Designing a minibinder against the Bypass of forespore C C-terminal domain-containing protein

This site asks a binder to pair with several carboxylates, each costly to pull away from water, while covering a small nonpolar patch formed by a tyrosine and an isoleucine. It lies across a helix, a strand and adjoining loops of the Bypass of forespore C C-terminal domain-containing protein from Clostridioides difficile.

Target sequence: MSEVQSTGDTDTKVDPAKFNKYTLETEDEFIVLYKYDKEGKKELVEKTDISIGALPKKVQDEIKKGIILNSEDEAYTRLEEFGS

The starting design is a helical minibinder of 93 residues: LREEIRRNIKHFKKALRRVIEREDLTEEEVRRSIAKLTKFYAMLLTNAIRDYARRNGISEEQTLNKIRLRIRILLVYARRYYKKWKILKRLRQ

Predicted structure:
């Protein structure tokens, strides 16, 4: 607790914009689809075979920040654009 | 492979659009047509991915992962277009 006792969960603070949303993020240089529940708990939906390094730098930066999506359908549409 | 997959998904979407734009089909005919298109393009993508995997020494696990992702994409579009057809049907009435 080095630094500081805070009243929140500082290890896994989740942006409220992600609550009840899907995200595309990165893990080990591949795009990963997560689902956040209404309390911010992240669950793995799918690790894809799409390498982030094959994408334009601007897109890589967006995925590293996390692309927030409203539905699984939107997520797979975006994945189709990246890696088909 | 990547370009072949992209082309096939594009063709799938166009074929789906043609089905739902027909005004002379029953719900059962639309559902059946969408299912047939989905199965056909799933077969095309599966064959292409397996051929690529064989030529490039890709493991069965990785091959199945590639196939599963693309099948899920096809299913997303199949569901989306069926939903569009239901909306169009209501507007025509």

All structures and binding effects here are predicted; none is measured. Each candidate carries one or more substitutions in the binder and is compared with the working design, the best one up to that point.

Candidate 1. The predicted effect of I58M on binding is neutral. This position lies in a binder loop, where neither the branched isoleucine nor the more flexible methionine keeps a contact with the target. The starting design remains the working design.

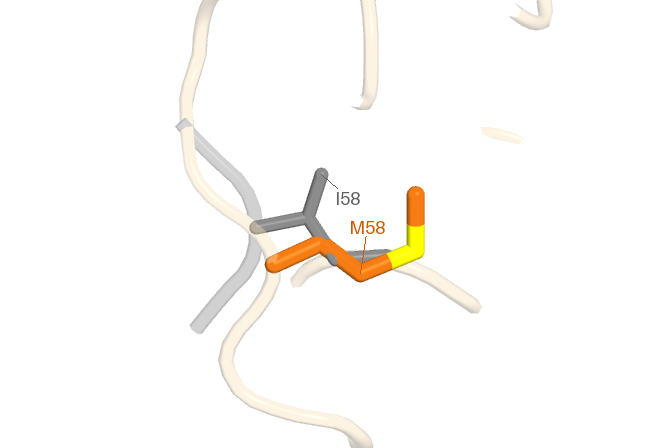
I58M, with no target residue near enough to draw; close-ups show the old side chain in gray, the new one in orange and any target residues in blue. These views use one predicted model apiece and draw its polar contacts as dashes; the text goes by what most predictions agree on, which may be fewer bonds.

Candidate 2. When R70Y, Y77D and R79E are introduced, predicted binding is greatly weakened. In the binder's helix 3, R70 pairs with target D49 and hydrogen bonds to the backbone of target G83, Y77 hydrogen bonds to target E80, and R79 pairs with target D73. The candidate cannot be placed reliably on the target. Setting new carboxylates opposite acidic residues probably causes repulsion, though no substitution can be blamed individually.

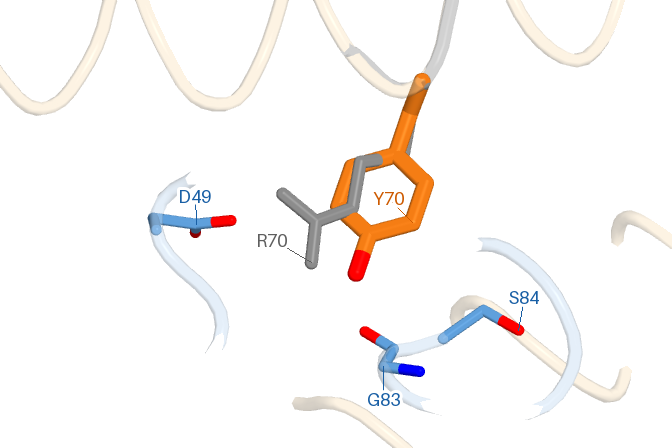
R70Y, overlaid on the earlier design's pose, with target D49, G83 and S84.

Candidate 3. After R70K, modelled binding deteriorates sharply, and no dependable binding mode emerges. Lysine keeps the positive charge, so charge alone seems insufficient. Arginine's longer reach and branched guanidinium may be needed to meet target D49 and the nearby backbone in a suitable geometry.

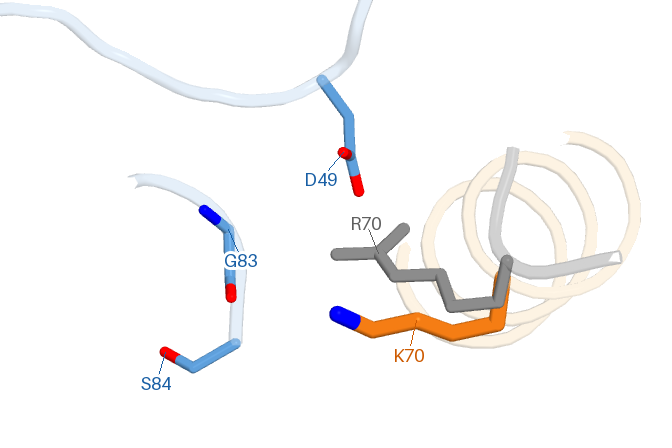
R70K beside target D49, G83 and S84.

Candidate 4. With R6D, affinity is expected to decrease steeply. Binder R6, in helix 1, rests against S84 at the end of the target chain, whereas the aspartate version has no well-defined placement. A short, negative side chain plausibly gives up that packing and is repelled by the acidic surface.

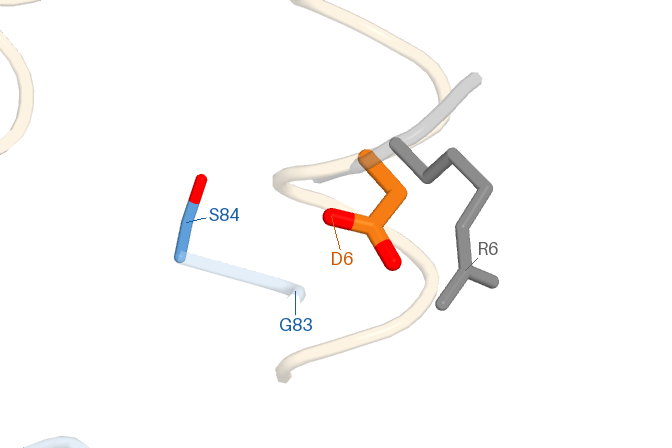
R6D beside target G83 and S84.

Candidate 5. Under I9L, K66R and L69Q, computed affinity goes down a long way. Binder I9, in helix 1, lies against target E80; in helix 3, K66 forms a salt bridge with target D49 and L69 covers target I50 and Y76. The new complex is too uncertain to interpret. A polar glutamine on the nonpolar patch is the natural suspect, but the two conservative changes could also contribute.

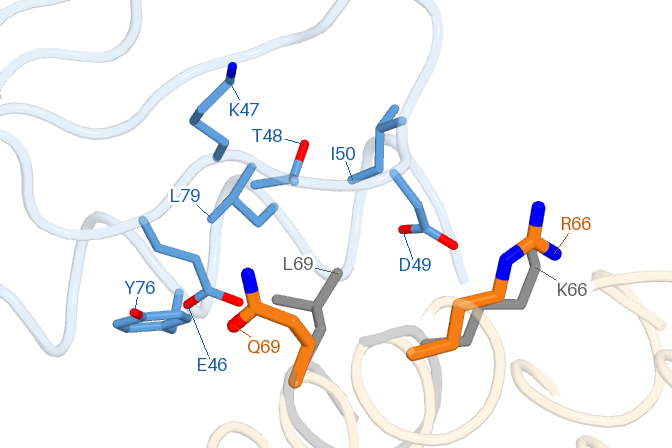
L69Q and K66R, overlaid on the earlier pose, with target residues including D49, I50 and Y76.

Candidate 6. As for R70T, predicted binding suffers, and the binder's position becomes uncertain. Threonine is uncharged and probably too short to replace arginine's links to target D49 and G83. Its branched side chain also tends to sit poorly in a helix.

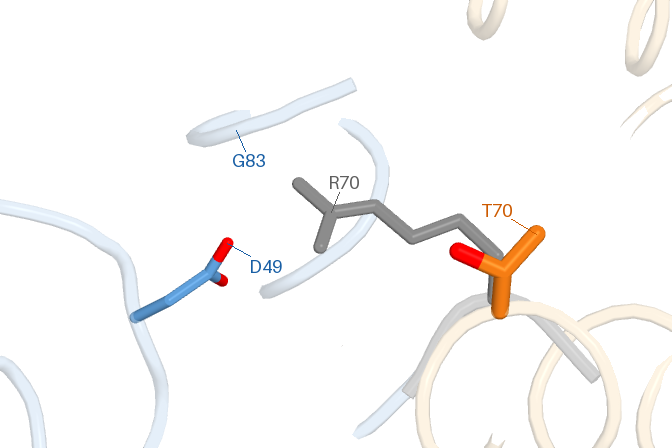
R70T, overlaid on the earlier pose, with target D49 and G83.

Candidate 7. The computed effect of K66N, R72I and I73S on binding is strongly detrimental. Along helix 3, binder K66 pairs with target D49, R72 pairs with target E46 and hydrogen bonds to target Y76, and I73 lies against target Y76 and E80. No credible arrangement replaces these contacts. Removing two positive charges and a nonpolar side chain together probably strips away too much.

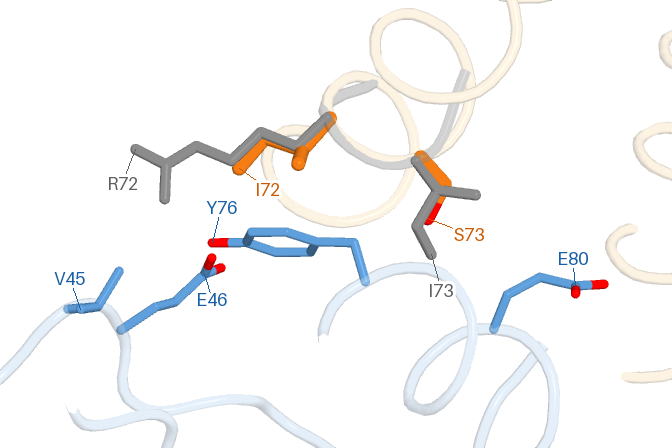
R72I and I73S, overlaid on the earlier pose, with target V45, E46, Y76 and E80.

Candidate 8. When K13V, I73Y and Y77K enter the working design, modelled binding is much weaker, with no trustworthy placement. Binder K13, in helix 1, only grazes target E80, while I73 and Y77 engage it directly. Tyrosine may crowd the space that isoleucine fills, and lysine may be a poor replacement for an aromatic ring, but the effects cannot be separated.

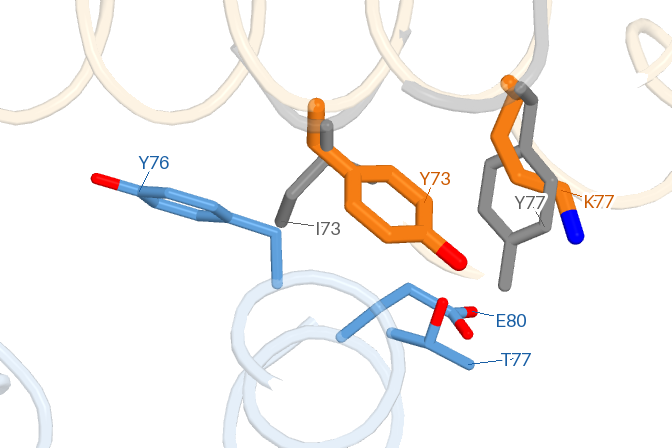
I73Y and Y77K, overlaid on the earlier pose, with target Y76, T77 and E80.

Candidate 9. After R50I, predicted binding improves. Neither side chain at this helix 2 position holds a contact with the target, although binder L69 now also reaches target L79. The benefit is presumably indirect, perhaps through the way the binder's helices settle together. This candidate becomes the working design.

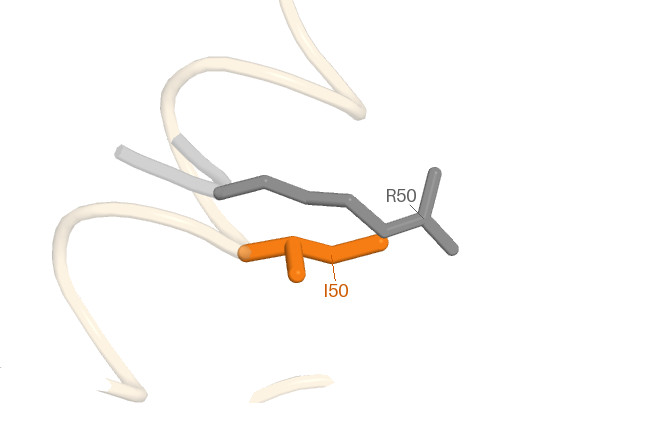
R50I, with no target residue close enough to draw.

Candidate 10. With R70S, affinity is expected to fall substantially. Binder R70 still links target D49 and the G83 backbone in the working design, and the serine version finds no clear binding mode. As with threonine, a small hydroxyl seems unable to stand in for the guanidinium.

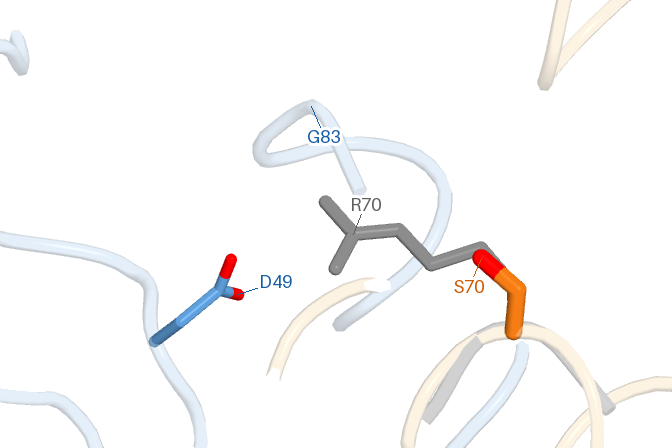
R70S beside target D49 and G83.

Candidate 11. Under I50R, T63L and V76A, computed affinity goes down sharply, leaving the complex poorly defined. Binder I50 and T63, the latter in helix 3, have no lasting target contacts, while V76 rests on target D73 and Y76. Reversing the helpful R50I probably costs something, but the share of each change is unknown.

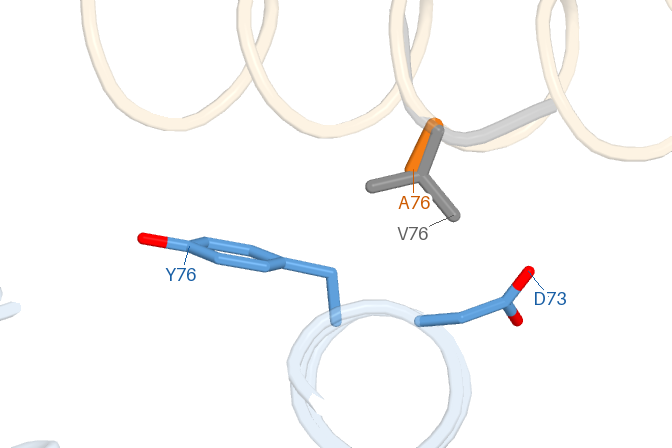
V76A, overlaid on the earlier pose, with target D73 and Y76.

Candidate 12. In the case of R2L, modelled binding suffers. Binder R2, in helix 1, brushes target F82, G83 and S84, and leucine brushes only G83. Elsewhere, binder L69 loses target L79 and binder R70 loses its backbone hydrogen bond. A nonpolar residue may suit this edge poorly, though such light contacts give no firm explanation.

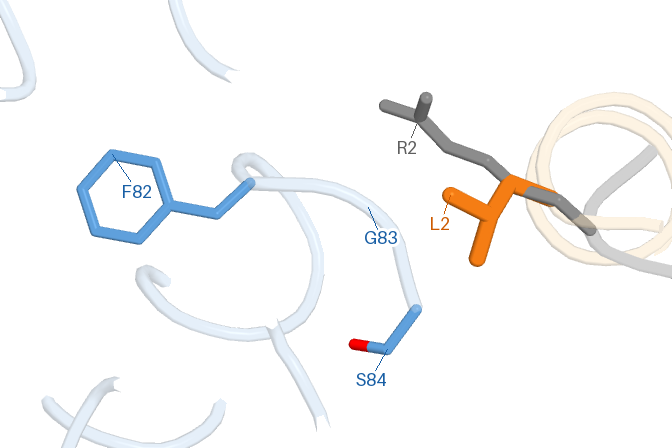
R2L beside target F82, G83 and S84.

Candidate 13. The predicted effect of I58M, now alongside R50I, is again neutral. Neither loop side chain engages the target steadily, and the working design keeps isoleucine.

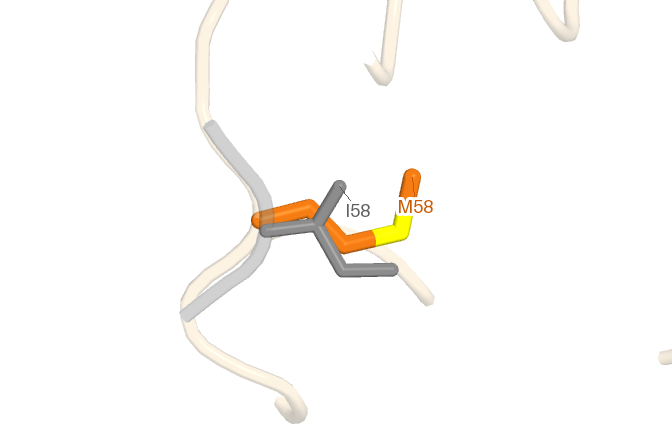
I58M, with no target residue within drawing distance.

Candidate 14. When T38I, Q62E and V76A are introduced, computed binding is improved. Binder positions 38, in helix 2, and 62, in helix 3, make no persistent target contact before or after. Alanine at 76 keeps valine's contact with target D73 but gives up target Y76. Binder Y77 and R80 gain packing against target T77, as does R79 against target D73. Meanwhile binder K66 stops packing against target D49, L69 leaves target L79, and R70 loses its hydrogen bond to target G83. The smaller alanine may let the later turns of helix 3 settle closer, but V76A also appears in candidate 11 and cannot take the credit alone. All three substitutions are carried forward.

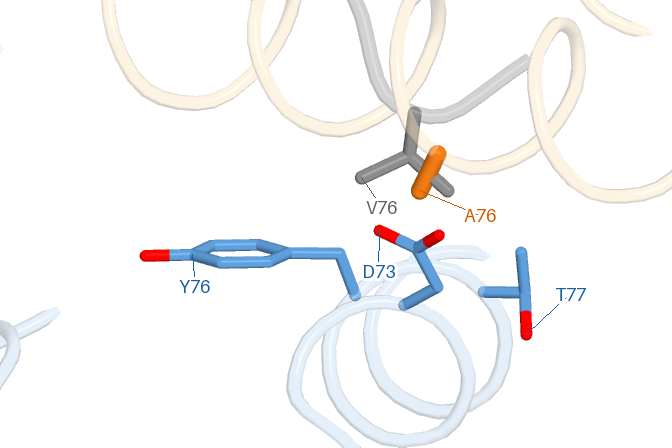
V76A beside target D73, Y76 and T77.

Candidate 15. After L75E, predicted binding improves. Neither leucine nor glutamate at this helix 3 position has a stable target contact. Binder I5 regains its starting contact with target S84, while binder R72 loses its salt bridge to target E46. These shifts do not readily explain the gain. L75E joins the working design.

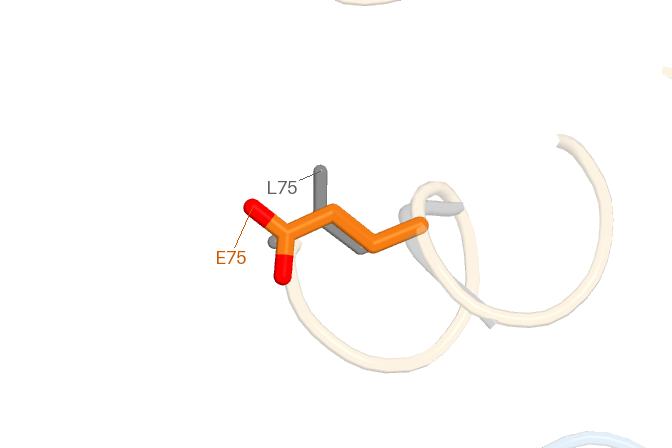
L75E, with no target residue near enough to show.

Candidate 16. With R2K, R70Q and R80K, affinity is expected to decrease greatly, and the model offers no reliable placement. Binder R2 only skims target G83 and S84, but R70 pairs with target D49, and R80, in helix 3, lies against target T77 and hydrogen bonds to it. Given the single substitutions at 70, losing that arginine could be enough, though the lysines may add to the cost.

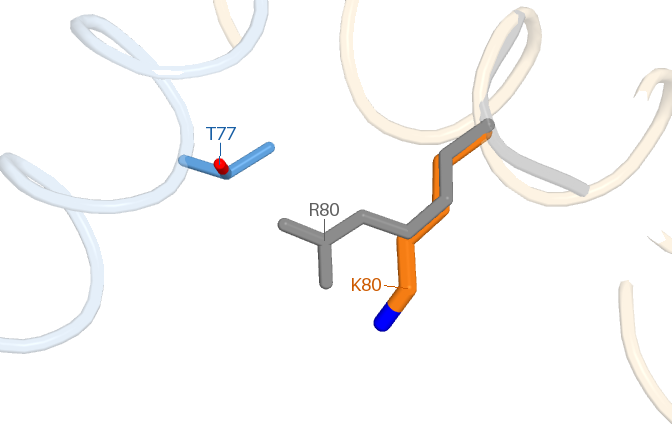
R80K, overlaid on the earlier pose, with target T77.

Candidate 17. Under R2N, computed affinity holds steady. Asparagine keeps a glancing contact with target G83 but not S84, and binder Y77 gains a hydrogen bond to the backbone of target T77. Taken with R2L, this suggests that polarity matters more than charge here, although the backgrounds differ. The working design retains R2.

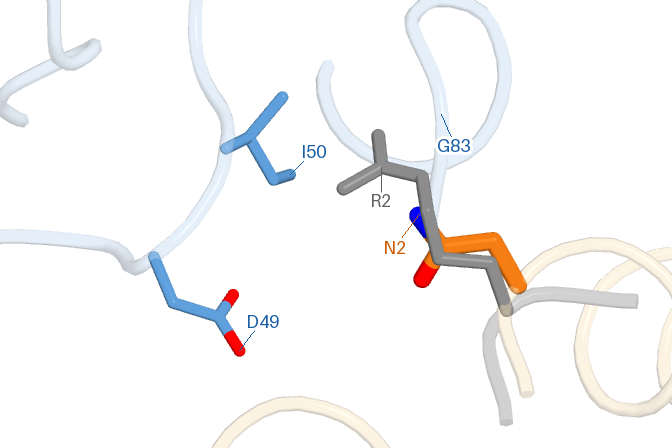
R2N with target D49, I50 and G83.

Candidate 18. As for R2E, R70H and A76F, predicted binding suffers badly, and no convincing complex forms. Histidine is unlikely to preserve arginine's salt bridge with target D49. Phenylalanine may also be too bulky where alanine meets target D73, and glutamate brings negative charge to the rim of an acidic site. Any of these could contribute.

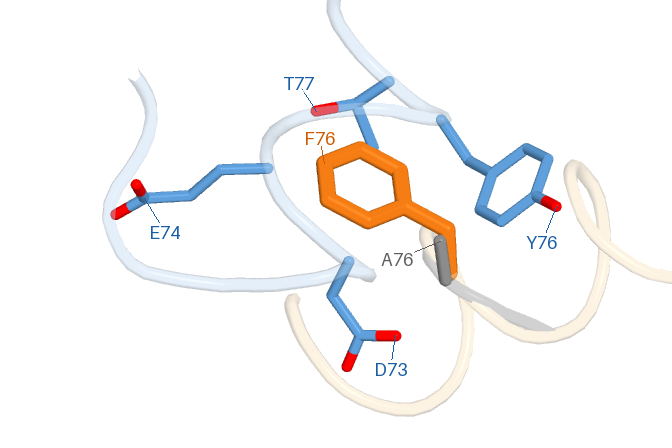
A76F, overlaid on the earlier pose, with target D73, E74, Y76 and T77.

Candidate 19. The modelled effect of A76K on binding is strongly detrimental. Binder A76 sits against target D73, so lysine might seem to offer a salt bridge, yet the candidate has no settled position on the target. The likely reason is that the two helices approach too closely here to admit a long side chain, whatever its charge.

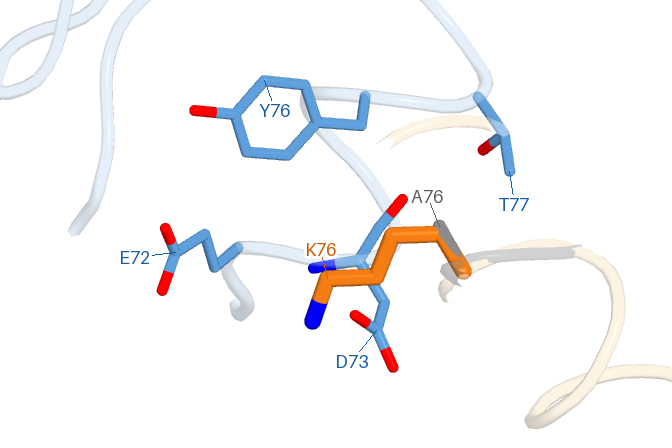
A76K, overlaid on the earlier pose, with target E72, D73, Y76 and T77.

The best design overall is candidate 15, which carries T38I, R50I, Q62E, L75E and V76A and is predicted to bind far better than the starting design.

Final sequence: LREEIRRNIKHFKKALRRVIEREDLTEEEVRRSIAKLIKFYAMLLTNAIIDYARRNGISEEETLNKIRLRIRILEAYARRYYKKWKILKRLRQ

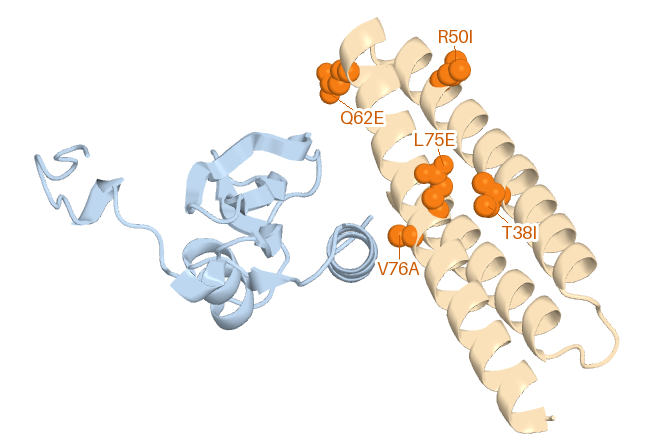
The final complex, with the target in pale blue, the binder in pale orange and the side chains that differ from the start as orange spheres.

The predictions favor a binder that presents helix 3 to the target, with basic residues around a nonpolar center. In the final, confidently modelled interface, binder K66 and R70 pair with target D49, and R79 pairs with target D73. Binder L69 covers target T48, I50 and Y76, while binder R72 and I73 also lie against that tyrosine. Binder Y77 and R80 combine packing with hydrogen bonds to target E80 and T77, respectively. From helix 1, I5 meets target S84, I9 rests on target E80, and K13 forms a salt bridge with that same glutamate.

The clearest predicted preferences in the binder are for arginine at 70, where even lysine fails, and a small side chain at 76. The models also argue against aspartate at 6 and leucine at 2, where a polar residue is tolerated. Acids at 77 and 79, and polar replacements at 69 and 73, look unfavorable, though they appear only in combinations. Predicted gains come largely from keeping the contact face and changing positions outside it, as R50I and L75E each show alone.